# Side-chain swaps in a nanobody against an IS110 family transposase

The target is an IS110 family transposase from Alphaproteobacteria, possibly a single domain of it: MFYAALDVSLRSVAVCIIDSDGKVRFERSVPSDVPDLVACLNEFGEPIHQVGLEAGTLTQHLTYGLREAGFDVVCMEARQVAAALSANLH

The starting nanobody, numbered sequentially like the target: EVQLVESGGGLVQTGDSLRLSCAASGSTSSISVMAWFRQAPGKQRELVARVFRSGSAEYADFAKVRFTISRDTAKQTVYLQMSSLRPEDTAVYYCAVYAGRDQYWGQGTQVTVSS

Backbone model:
């Protein structure tokens, strides 16, 4: 079971995919747009159970596009994203 | 580059079954995901199902019970078996393939379900 954490900036997204044991399996930085982000997640080539990102105006377009592409997107606070990444980086 | 050829669409009645096929050719060794999307008139395109290189599949909620996606790796072909079809399944069905960082789309095949 895999989870993606997205750290969204104005021009780029840092993508981190972890397994259920918290091991990092995939890391990339991609342009902040829907086509590049979807392609990046699909490059991983395994089912992603959830995609987490911080809610906000910068992320609404990405959230919609990811859901349209069939991803289960969960919006969360910045500290929740950071904590999830920290707790799972072993 | 990947080329996609879709087939299997048509006009059927409520309760019928259809099997859609999409054959990929060209530079197919890097394909990670093969998928079916659909777009009904006046609606946004939506995922129906996708199958990963591992053979695992994911389905939209509306498709989980009635549709089955499968992949023939030797032929690089993805199938969508649709059963118990309803008028609301009427749409253009698109094959999509993700290979490396590239995304390829078929031209679409029309499925029309009459009552």
């Amino acid at each position: 079971m895999f989870y993606a954490a997205l750290d969204v900036s104005l021009r780029s997204v840092a993508v981190c995919i972890i397994d259920s044991d918290g091991k990092v399996r995939f890391e990339r930085s991609v342009p902040s747009d829907v086509p590049d982000l979807v392609a990046c997640l699909n490059e991983f080539g395994e089912p992603i159970h959830q995609v987490g990102l911080e809610a906000g105006t910068l992320t609404q377009h990405l959230t919609y596009g990811l859901r349209e592409a069939g991803f289960d997107v969960v919006c969360m606070e910045a500290r929740q994203v950071a904590a999830a990444l920290s707790a799972n980086l072993h | 580059e990947v080329q996609l050829v879709e087939s299997g669409g048509g006009l059927v009645q409520t309760g019928d079954s259809l099997r859609l096929s999409c054959a990929a050719s060209g530079s197919t060794s890097s394909i990670s995901v093969m998928a079916w999307f659909r777009q009904a008139p006046g609606k946004q395109r939506e995922l129906v199902a996708r199958v990963f290189r591992s053979g695992s599949a994911e389905y939209a909620d509306f498709a989980k019970v009635r549709f089955t996606i499968s992949r023939d790796t030797a032929k690089q072909t993805v199938y969508l078996q649709m059963s118990s079809l309803r008028p609301e399944d009427t749409a253009v069905y698109y094959c999509a393939v993700y290979a490396g960082r590239d995304q390829y789309w078929g031209q679409g095949t029309q499925v029309t379900v009459s009552s």

All structures and binding effects described here are computed rather than measured.

## The CDR2 edge and the CDR3 loop

Trial 1. Does swapping the binder's serine 56 to alanine reduce its affinity for the target?

Prediction: No, it stays about the same, and the starting design remains the current lead. In CDR2, Ser56 rests against the target's Pro47, and alanine does too. The hydroxyl appears to add little in this pose.

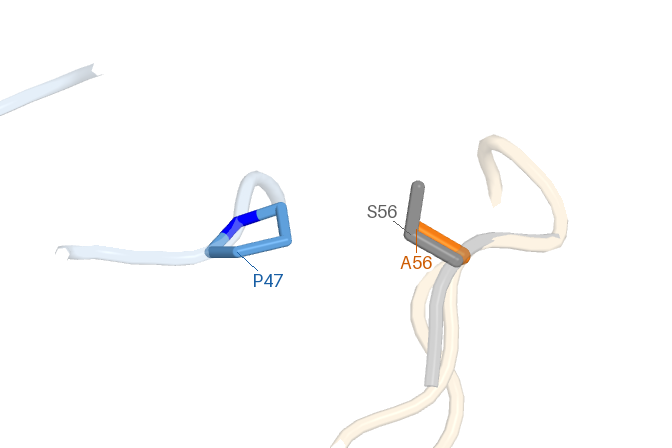
Serine 56 to alanine beside the target's Pro47, with the old side chain in gray, the new one in orange and target residues in blue. Dashes in these pictures mark polar contacts in a single prediction; some don't hold up in repeat predictions, and the text doesn't count them.

Trial 2. If you tried tyrosine 98 to leucine, what would you anticipate for binding?

Prediction: A decline. Tyr98, in CDR3, lies against Val38 and Asn42 on a target helix. With leucine, the binder has no reliable modelled position. Leucine is hydrophobic but shorter and branched, so it may not replace the ring's broad, flat surface.

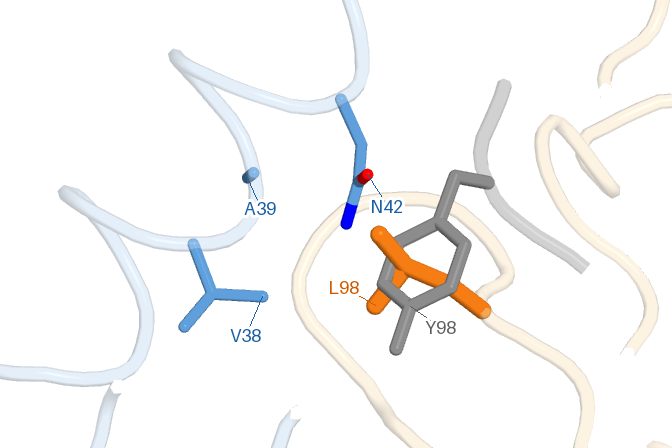
Tyrosine 98 to leucine, with the target's Val38, Ala39 and Asn42.

Trial 3. Would a variant with arginine 101 to tyrosine bind better or worse than the current lead?

Prediction: Worse. Arg101, also in CDR3, forms a salt bridge with the target's Asp36. Tyrosine has no positive charge to offer the aspartate, which probably explains why the complex becomes uncertain.

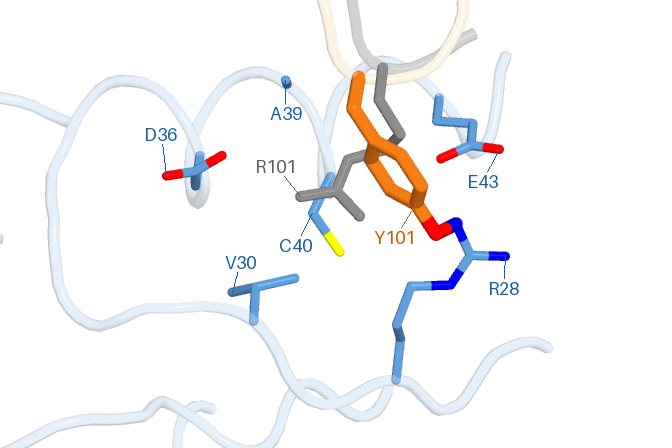
Arginine 101 to tyrosine, with target residues including Asp36, Ala39 and Glu43.

Trial 4. Is binding enhanced by arginine 53 to tryptophan together with glycine 100 to serine?

Prediction: No, it is diminished. Arg53 in CDR2 has no consistent target contact, and Gly100 in CDR3 only grazes the target's Ala39. The variant finds no dependable placement. These sparse contacts do not explain the loss, and either swap could be responsible.

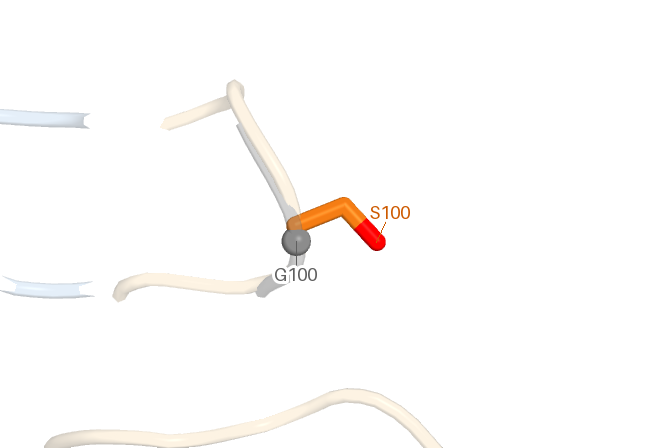
Glycine 100 to serine, with no target residue close enough to be drawn.

Trial 5. What does glycine 100 to histidine do to binding?

Prediction: It impairs binding. Glycine's light touch on the target's Ala39 gives way to an unsettled complex. This swap comes alone, so position 100 itself matters. CDR3 may need glycine's backbone freedom, or may lack room for a side chain here.

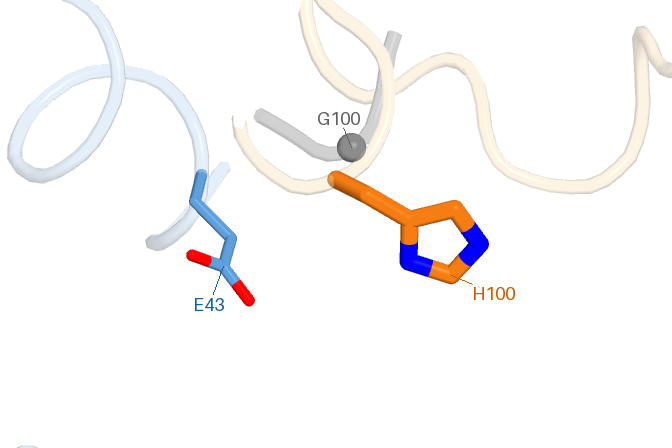
Glycine 100 to histidine, with the target's Glu43.

## CDR1 and CDR2 near the target's Asn42 and Pro47

Trial 6. Does valine 33 to isoleucine, combined with serine 56 to arginine, undermine what the current lead does well?

Prediction: No, the variant keeps pace, and the lead is unchanged. In CDR1, Val33 touches the target's Asn42, while the longer isoleucine also reaches Gly45. Arg56 meets the target's Pro47 as serine does. Elsewhere, the binder's Tyr98 loses contact with the target's Val38, so small gains and losses may cancel.

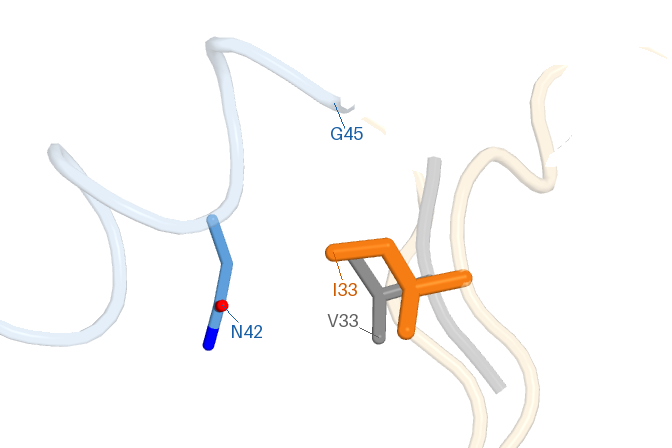
Valine 33 to isoleucine, with the target's Asn42 and Gly45.

Trial 7. Does serine 56 to glycine reduce affinity?

Prediction: No, it leaves affinity about as it is, and the swap is not kept. Glycine only brushes the target's Pro47. In possible compensation, the binder's Ser54 gains hydrogen bonding to the backbone of the target's Gly45, and its Ser32 settles against the target's Asn42. In the starting design, position 56 seems tolerant of quite different sizes.

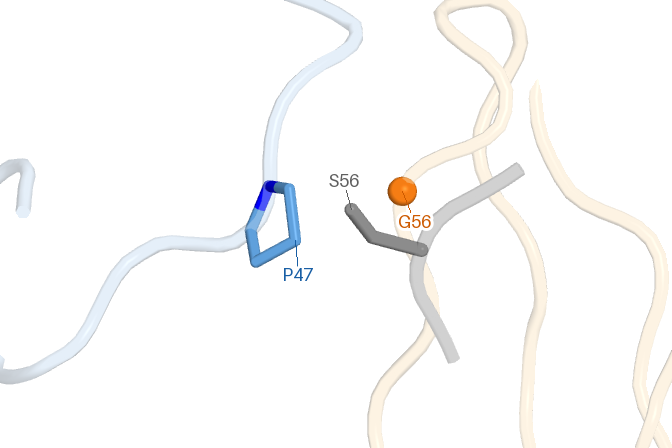
Serine 56 to glycine, with the target's Pro47.

Trial 8. What outcome would you anticipate from serine 32 to alanine?

Prediction: A large improvement, and this variant becomes the current lead. Ser32 in CDR1 hydrogen-bonds to the backbone of the target's Asn42, whereas alanine makes no lasting contact. The contacts do not explain the gain. Perhaps that bond holds CDR1 in a less favorable position, and removing it lets the binder seat better.

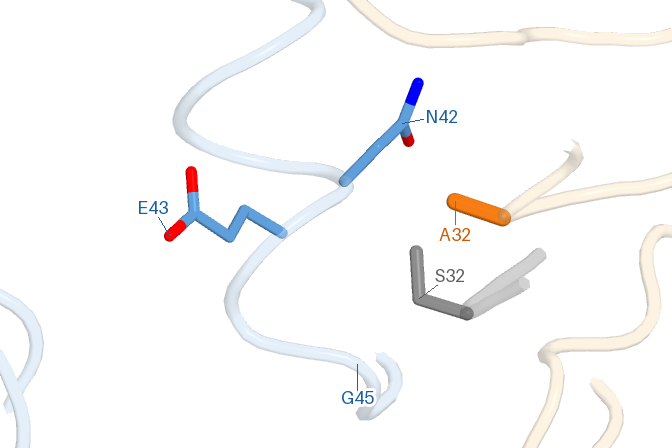
Serine 32 to alanine, with the target's Asn42, Glu43 and Gly45.

## The target's helices and the loop at Gly70

Trial 9. Suppose you are considering ordering arginine 50 to tryptophan. Does it bind better or worse than the current lead, which now carries Ala32?

Prediction: Far worse. Arg50 in CDR2 hydrogen-bonds to the backbone of the target's Ala69 and Gly70 and leans on Phe71, where a helix ends in a loop. Backbone carbonyls at a helix end suit a positively charged hydrogen-bond donor. Tryptophan is neutral and rigid, and no convincing complex emerges with it.

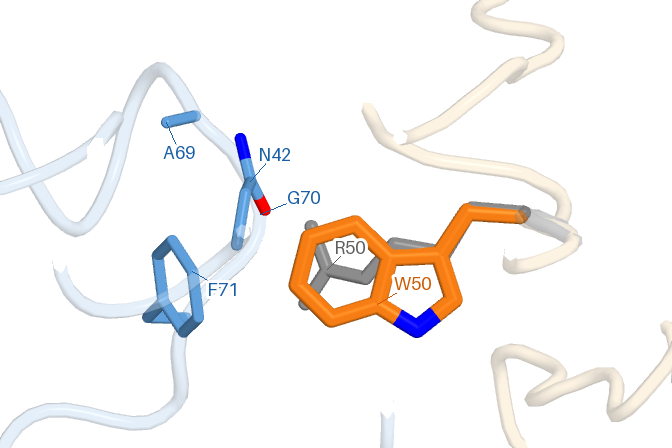
Arginine 50 to tryptophan, laid onto the earlier design's pose, with the target's Asn42, Ala69, Gly70 and Phe71.

Trial 10. Is binding enhanced by arginine 101 to histidine?

Prediction: No, it is greatly diminished. In the current lead, Arg101 forms salt bridges with the target's Asp33 and Asp36 and lies along Pro35 and Asp36. With histidine, the binder's placement is unreliable. Histidine is shorter and mostly uncharged at neutral pH, so, like tyrosine, it probably cannot satisfy this acidic patch.

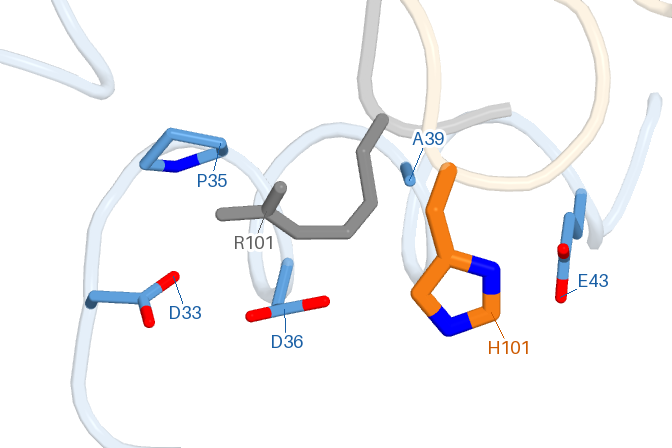
Arginine 101 to histidine, with target residues including Asp33, Pro35 and Asp36.

Trial 11. How do valine 33 to leucine and tyrosine 98 to glycine together affect binding?

Prediction: They impair it severely. In the lead, Val33 touches the target's Asn42 and Tyr98 covers the target's Val38, but the variant has no well-defined bound arrangement. Removing the ring is a plausible cause, given trial 2, although Leu33 may also contribute.

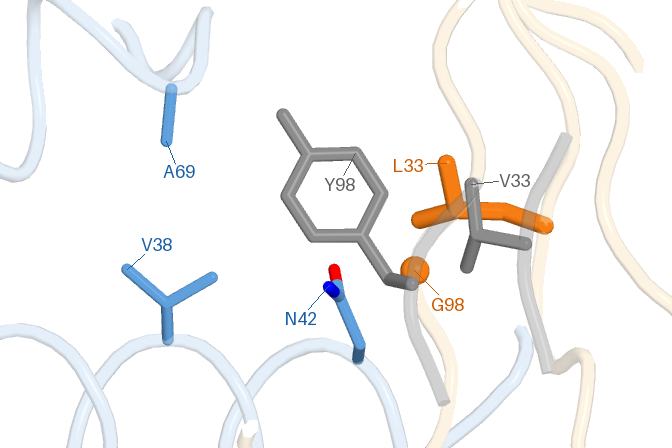
Tyrosine 98 to glycine and valine 33 to leucine, with the target's Val38, Asn42 and Ala69.

Trial 12. Does arginine 50 to tyrosine undermine the current lead?

Prediction: Yes, badly. Arginine's hold on the target's Ala69, Gly70 and Phe71 gives way to an uncertain complex. Tyrosine can donate a hydrogen bond, but its neutral hydroxyl seems a poor substitute for arginine's broad, charged guanidinium group.

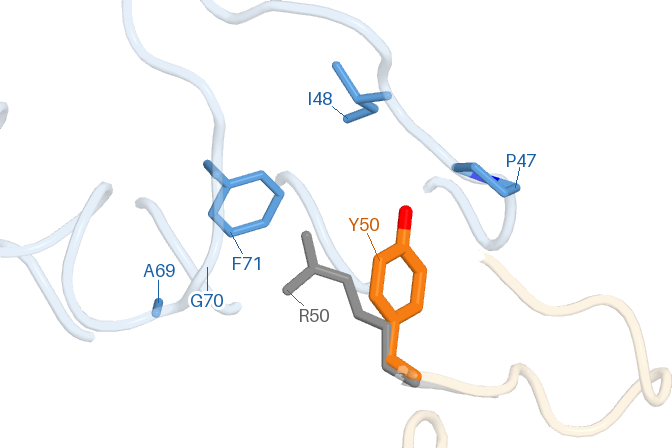
Arginine 50 to tyrosine, laid onto the earlier design's pose, with target residues including Ala69, Gly70 and Phe71.

## CDR2 across the target's loops

Trial 13. Does serine 54 to arginine reduce affinity?

Prediction: No, it raises affinity, and Arg54 joins Ala32 in the current lead. Ser54 in CDR2 skims the target's Gly45 and Glu46, and arginine just reaches Phe44. Such faint contacts do not account for the gain. Longer-range attraction to the target's Glu43 and Glu46 is possible, but no salt bridge appears.

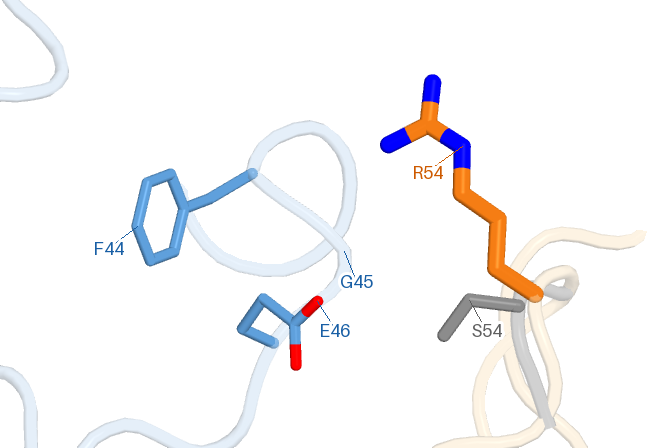
Serine 54 to arginine, with the target's Phe44, Gly45 and Glu46.

Trial 14. If you tried arginine 50 to lysine, what would you anticipate?

Prediction: A decline. Lysine keeps the positive charge and stays near the target's Ala69, Gly70 and Phe71, but it only grazes them, and the backbone hydrogen bonds disappear. Charge alone seems insufficient. Arginine's reach and its flat array of donors probably matter too.

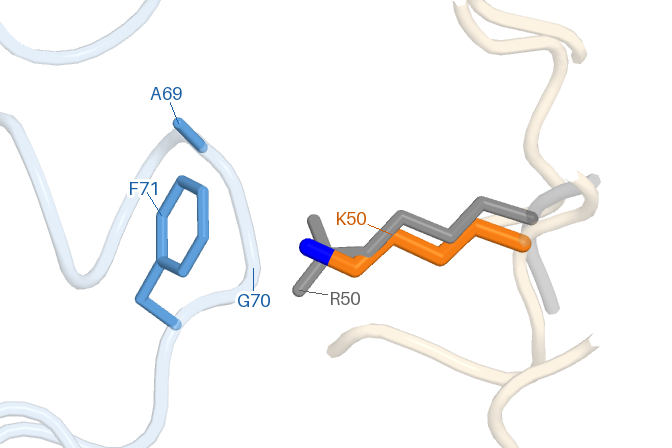
Arginine 50 to lysine, with the target's Ala69, Gly70 and Phe71.

Trial 15. Would arginine 50 to phenylalanine bind better or worse than the current lead?

Prediction: Far worse. A phenyl ring might in principle pair with the target's Phe71, but it cannot hydrogen-bond to the Ala69 and Gly70 backbone as arginine does. The variant settles into no trustworthy position, suggesting that polar bonding matters more here than aromatic contact.

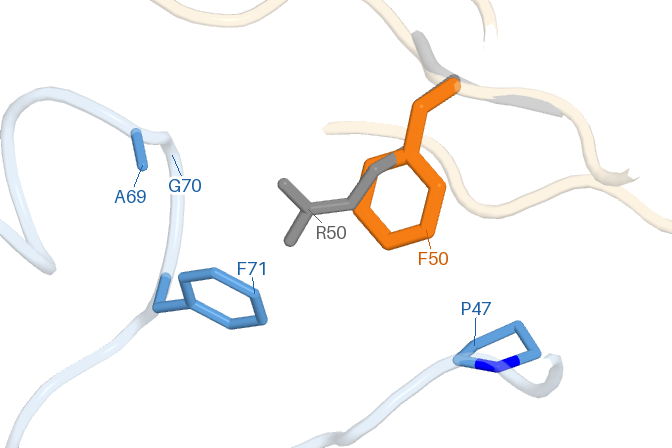
Arginine 50 to phenylalanine, laid onto the earlier design's pose, with the target's Pro47, Ala69, Gly70 and Phe71.

Trial 16. Is binding enhanced by arginine 50 to tyrosine now that the lead carries Arg54?

Prediction: No, it is sharply diminished. As in trial 12, replacing the side chain that grips the target's Ala69 and Gly70 backbone leaves the complex poorly defined. An extra arginine elsewhere in CDR2 does not appear to compensate.

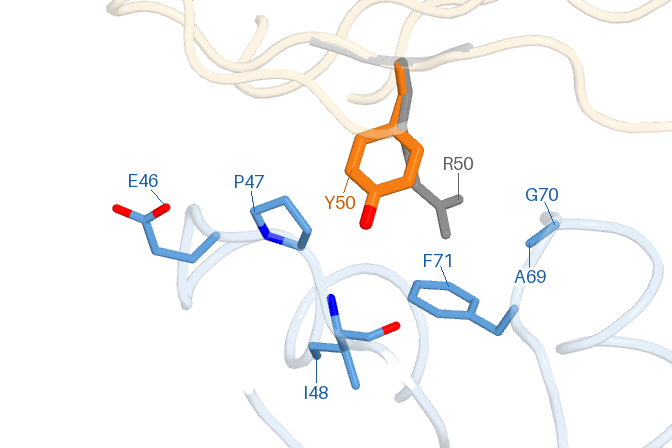
Arginine 50 to tyrosine, laid onto the earlier design's pose, with target residues including Glu46, Ala69, Gly70 and Phe71.

Trial 17. What do arginine 50 to leucine and serine 56 to asparagine do to binding?

Prediction: Together they impair it greatly. In this lead, Ser56 hydrogen-bonds to the target's Glu46 and the Gly45 backbone, while Arg50 holds the Ala69 and Gly70 backbone. The variant yields no credible complex. Losing Arg50 could be enough, judging from the other swaps there, but the effect of Asn56 cannot be separated.

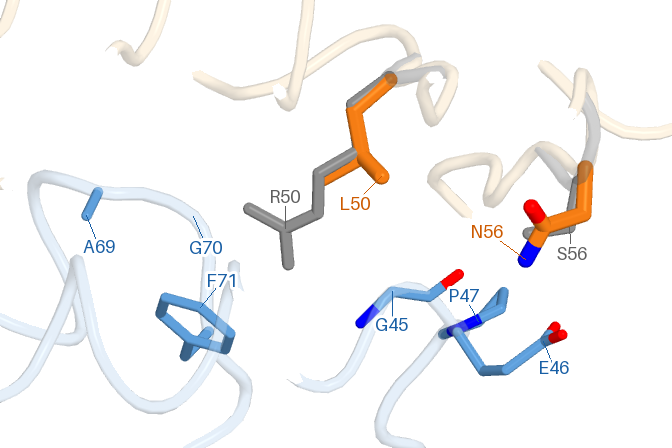
Serine 56 to asparagine and arginine 50 to leucine, laid onto the earlier design's pose, with target residues including Gly45, Glu46, Ala69 and Gly70.

## CDR2 and CDR3 near the target's Pro47 and Val38

Trial 18. Does glutamate 58 to asparagine, combined with tyrosine 98 to phenylalanine, undermine the current lead?

Prediction: No, it builds on the lead, and both swaps are kept. In CDR2, Asn58 rests on the target's Pro47 as glutamate does. Phe98 keeps tyrosine's contact with the target's Val38 and adds Ala69. The binder's framework Phe37 gains contact with the target's Gly70, while Arg50 loses touch with the target's Phe71.

Dropping the hydroxyl may suit the ring's nonpolar surroundings, and dropping a negative charge may ease repulsion near the target's Glu46. Neither swap is tested alone, so neither can take the credit.

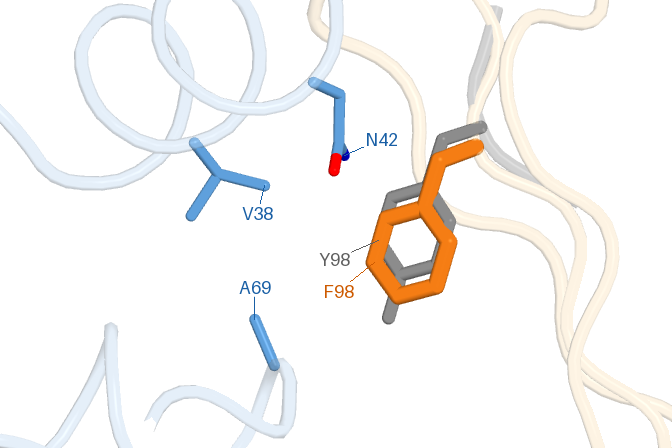
Tyrosine 98 to phenylalanine, with the target's Val38, Asn42 and Ala69.

## The interface as a whole

The best design carries Ala32, Arg54, Asn58 and Phe98. It is predicted to bind far better than the starting nanobody, with a confidently modelled interface.

Its sequence is: EVQLVESGGGLVQTGDSLRLSCAASGSTSSIAVMAWFRQAPGKQRELVARVFRRGSANYADFAKVRFTISRDTAKQTVYLQMSSLRPEDTAVYYCAVFAGRDQYWGQGTQVTVSS

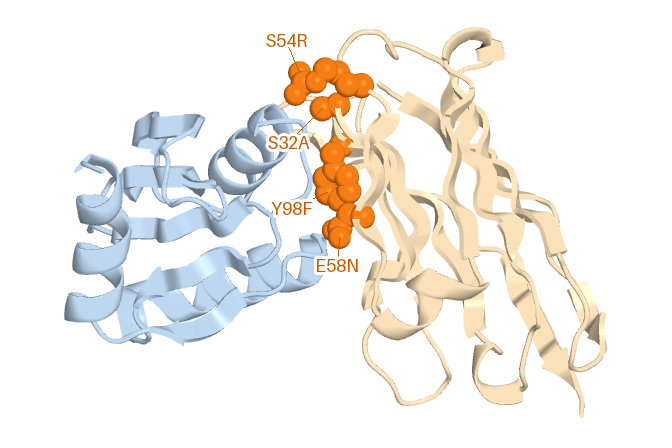
The final complex, with the target in pale blue, the binder in pale orange and the side chains that differ from the start as orange spheres.

The predictions favor keeping arginine at binder positions 50 and 101. Arg50 donates hydrogen bonds to the backbone of the target's Ala69 and Gly70, and even lysine falls short. Arg101 pairs with the target's Asp36 and appears to need a long, positively charged side chain. Position 98 favors an aromatic ring, with phenylalanine covering the target's Val38 and Ala69 in the best design.

Around these, the modelled interface uses hydrophobic binder residues: Val33 against the target's Asn42, framework Phe37 and Leu47 around its Gly70, and Phe52 along its loop from Gly45 to Pro47. The last three of these binder residues are never varied here. The binder's polar Ser56 and Asn58 meet that same loop, though position 56 tolerates several swaps in the starting design.

At the margins, the predictions favor alanine over serine at 32 and arginine over serine at 54, for reasons the contacts leave open, and they favor keeping glycine at 100. They argue against replacing Arg50, putting a neutral ring in place of Arg101, or giving up the aromatic side chain at 98.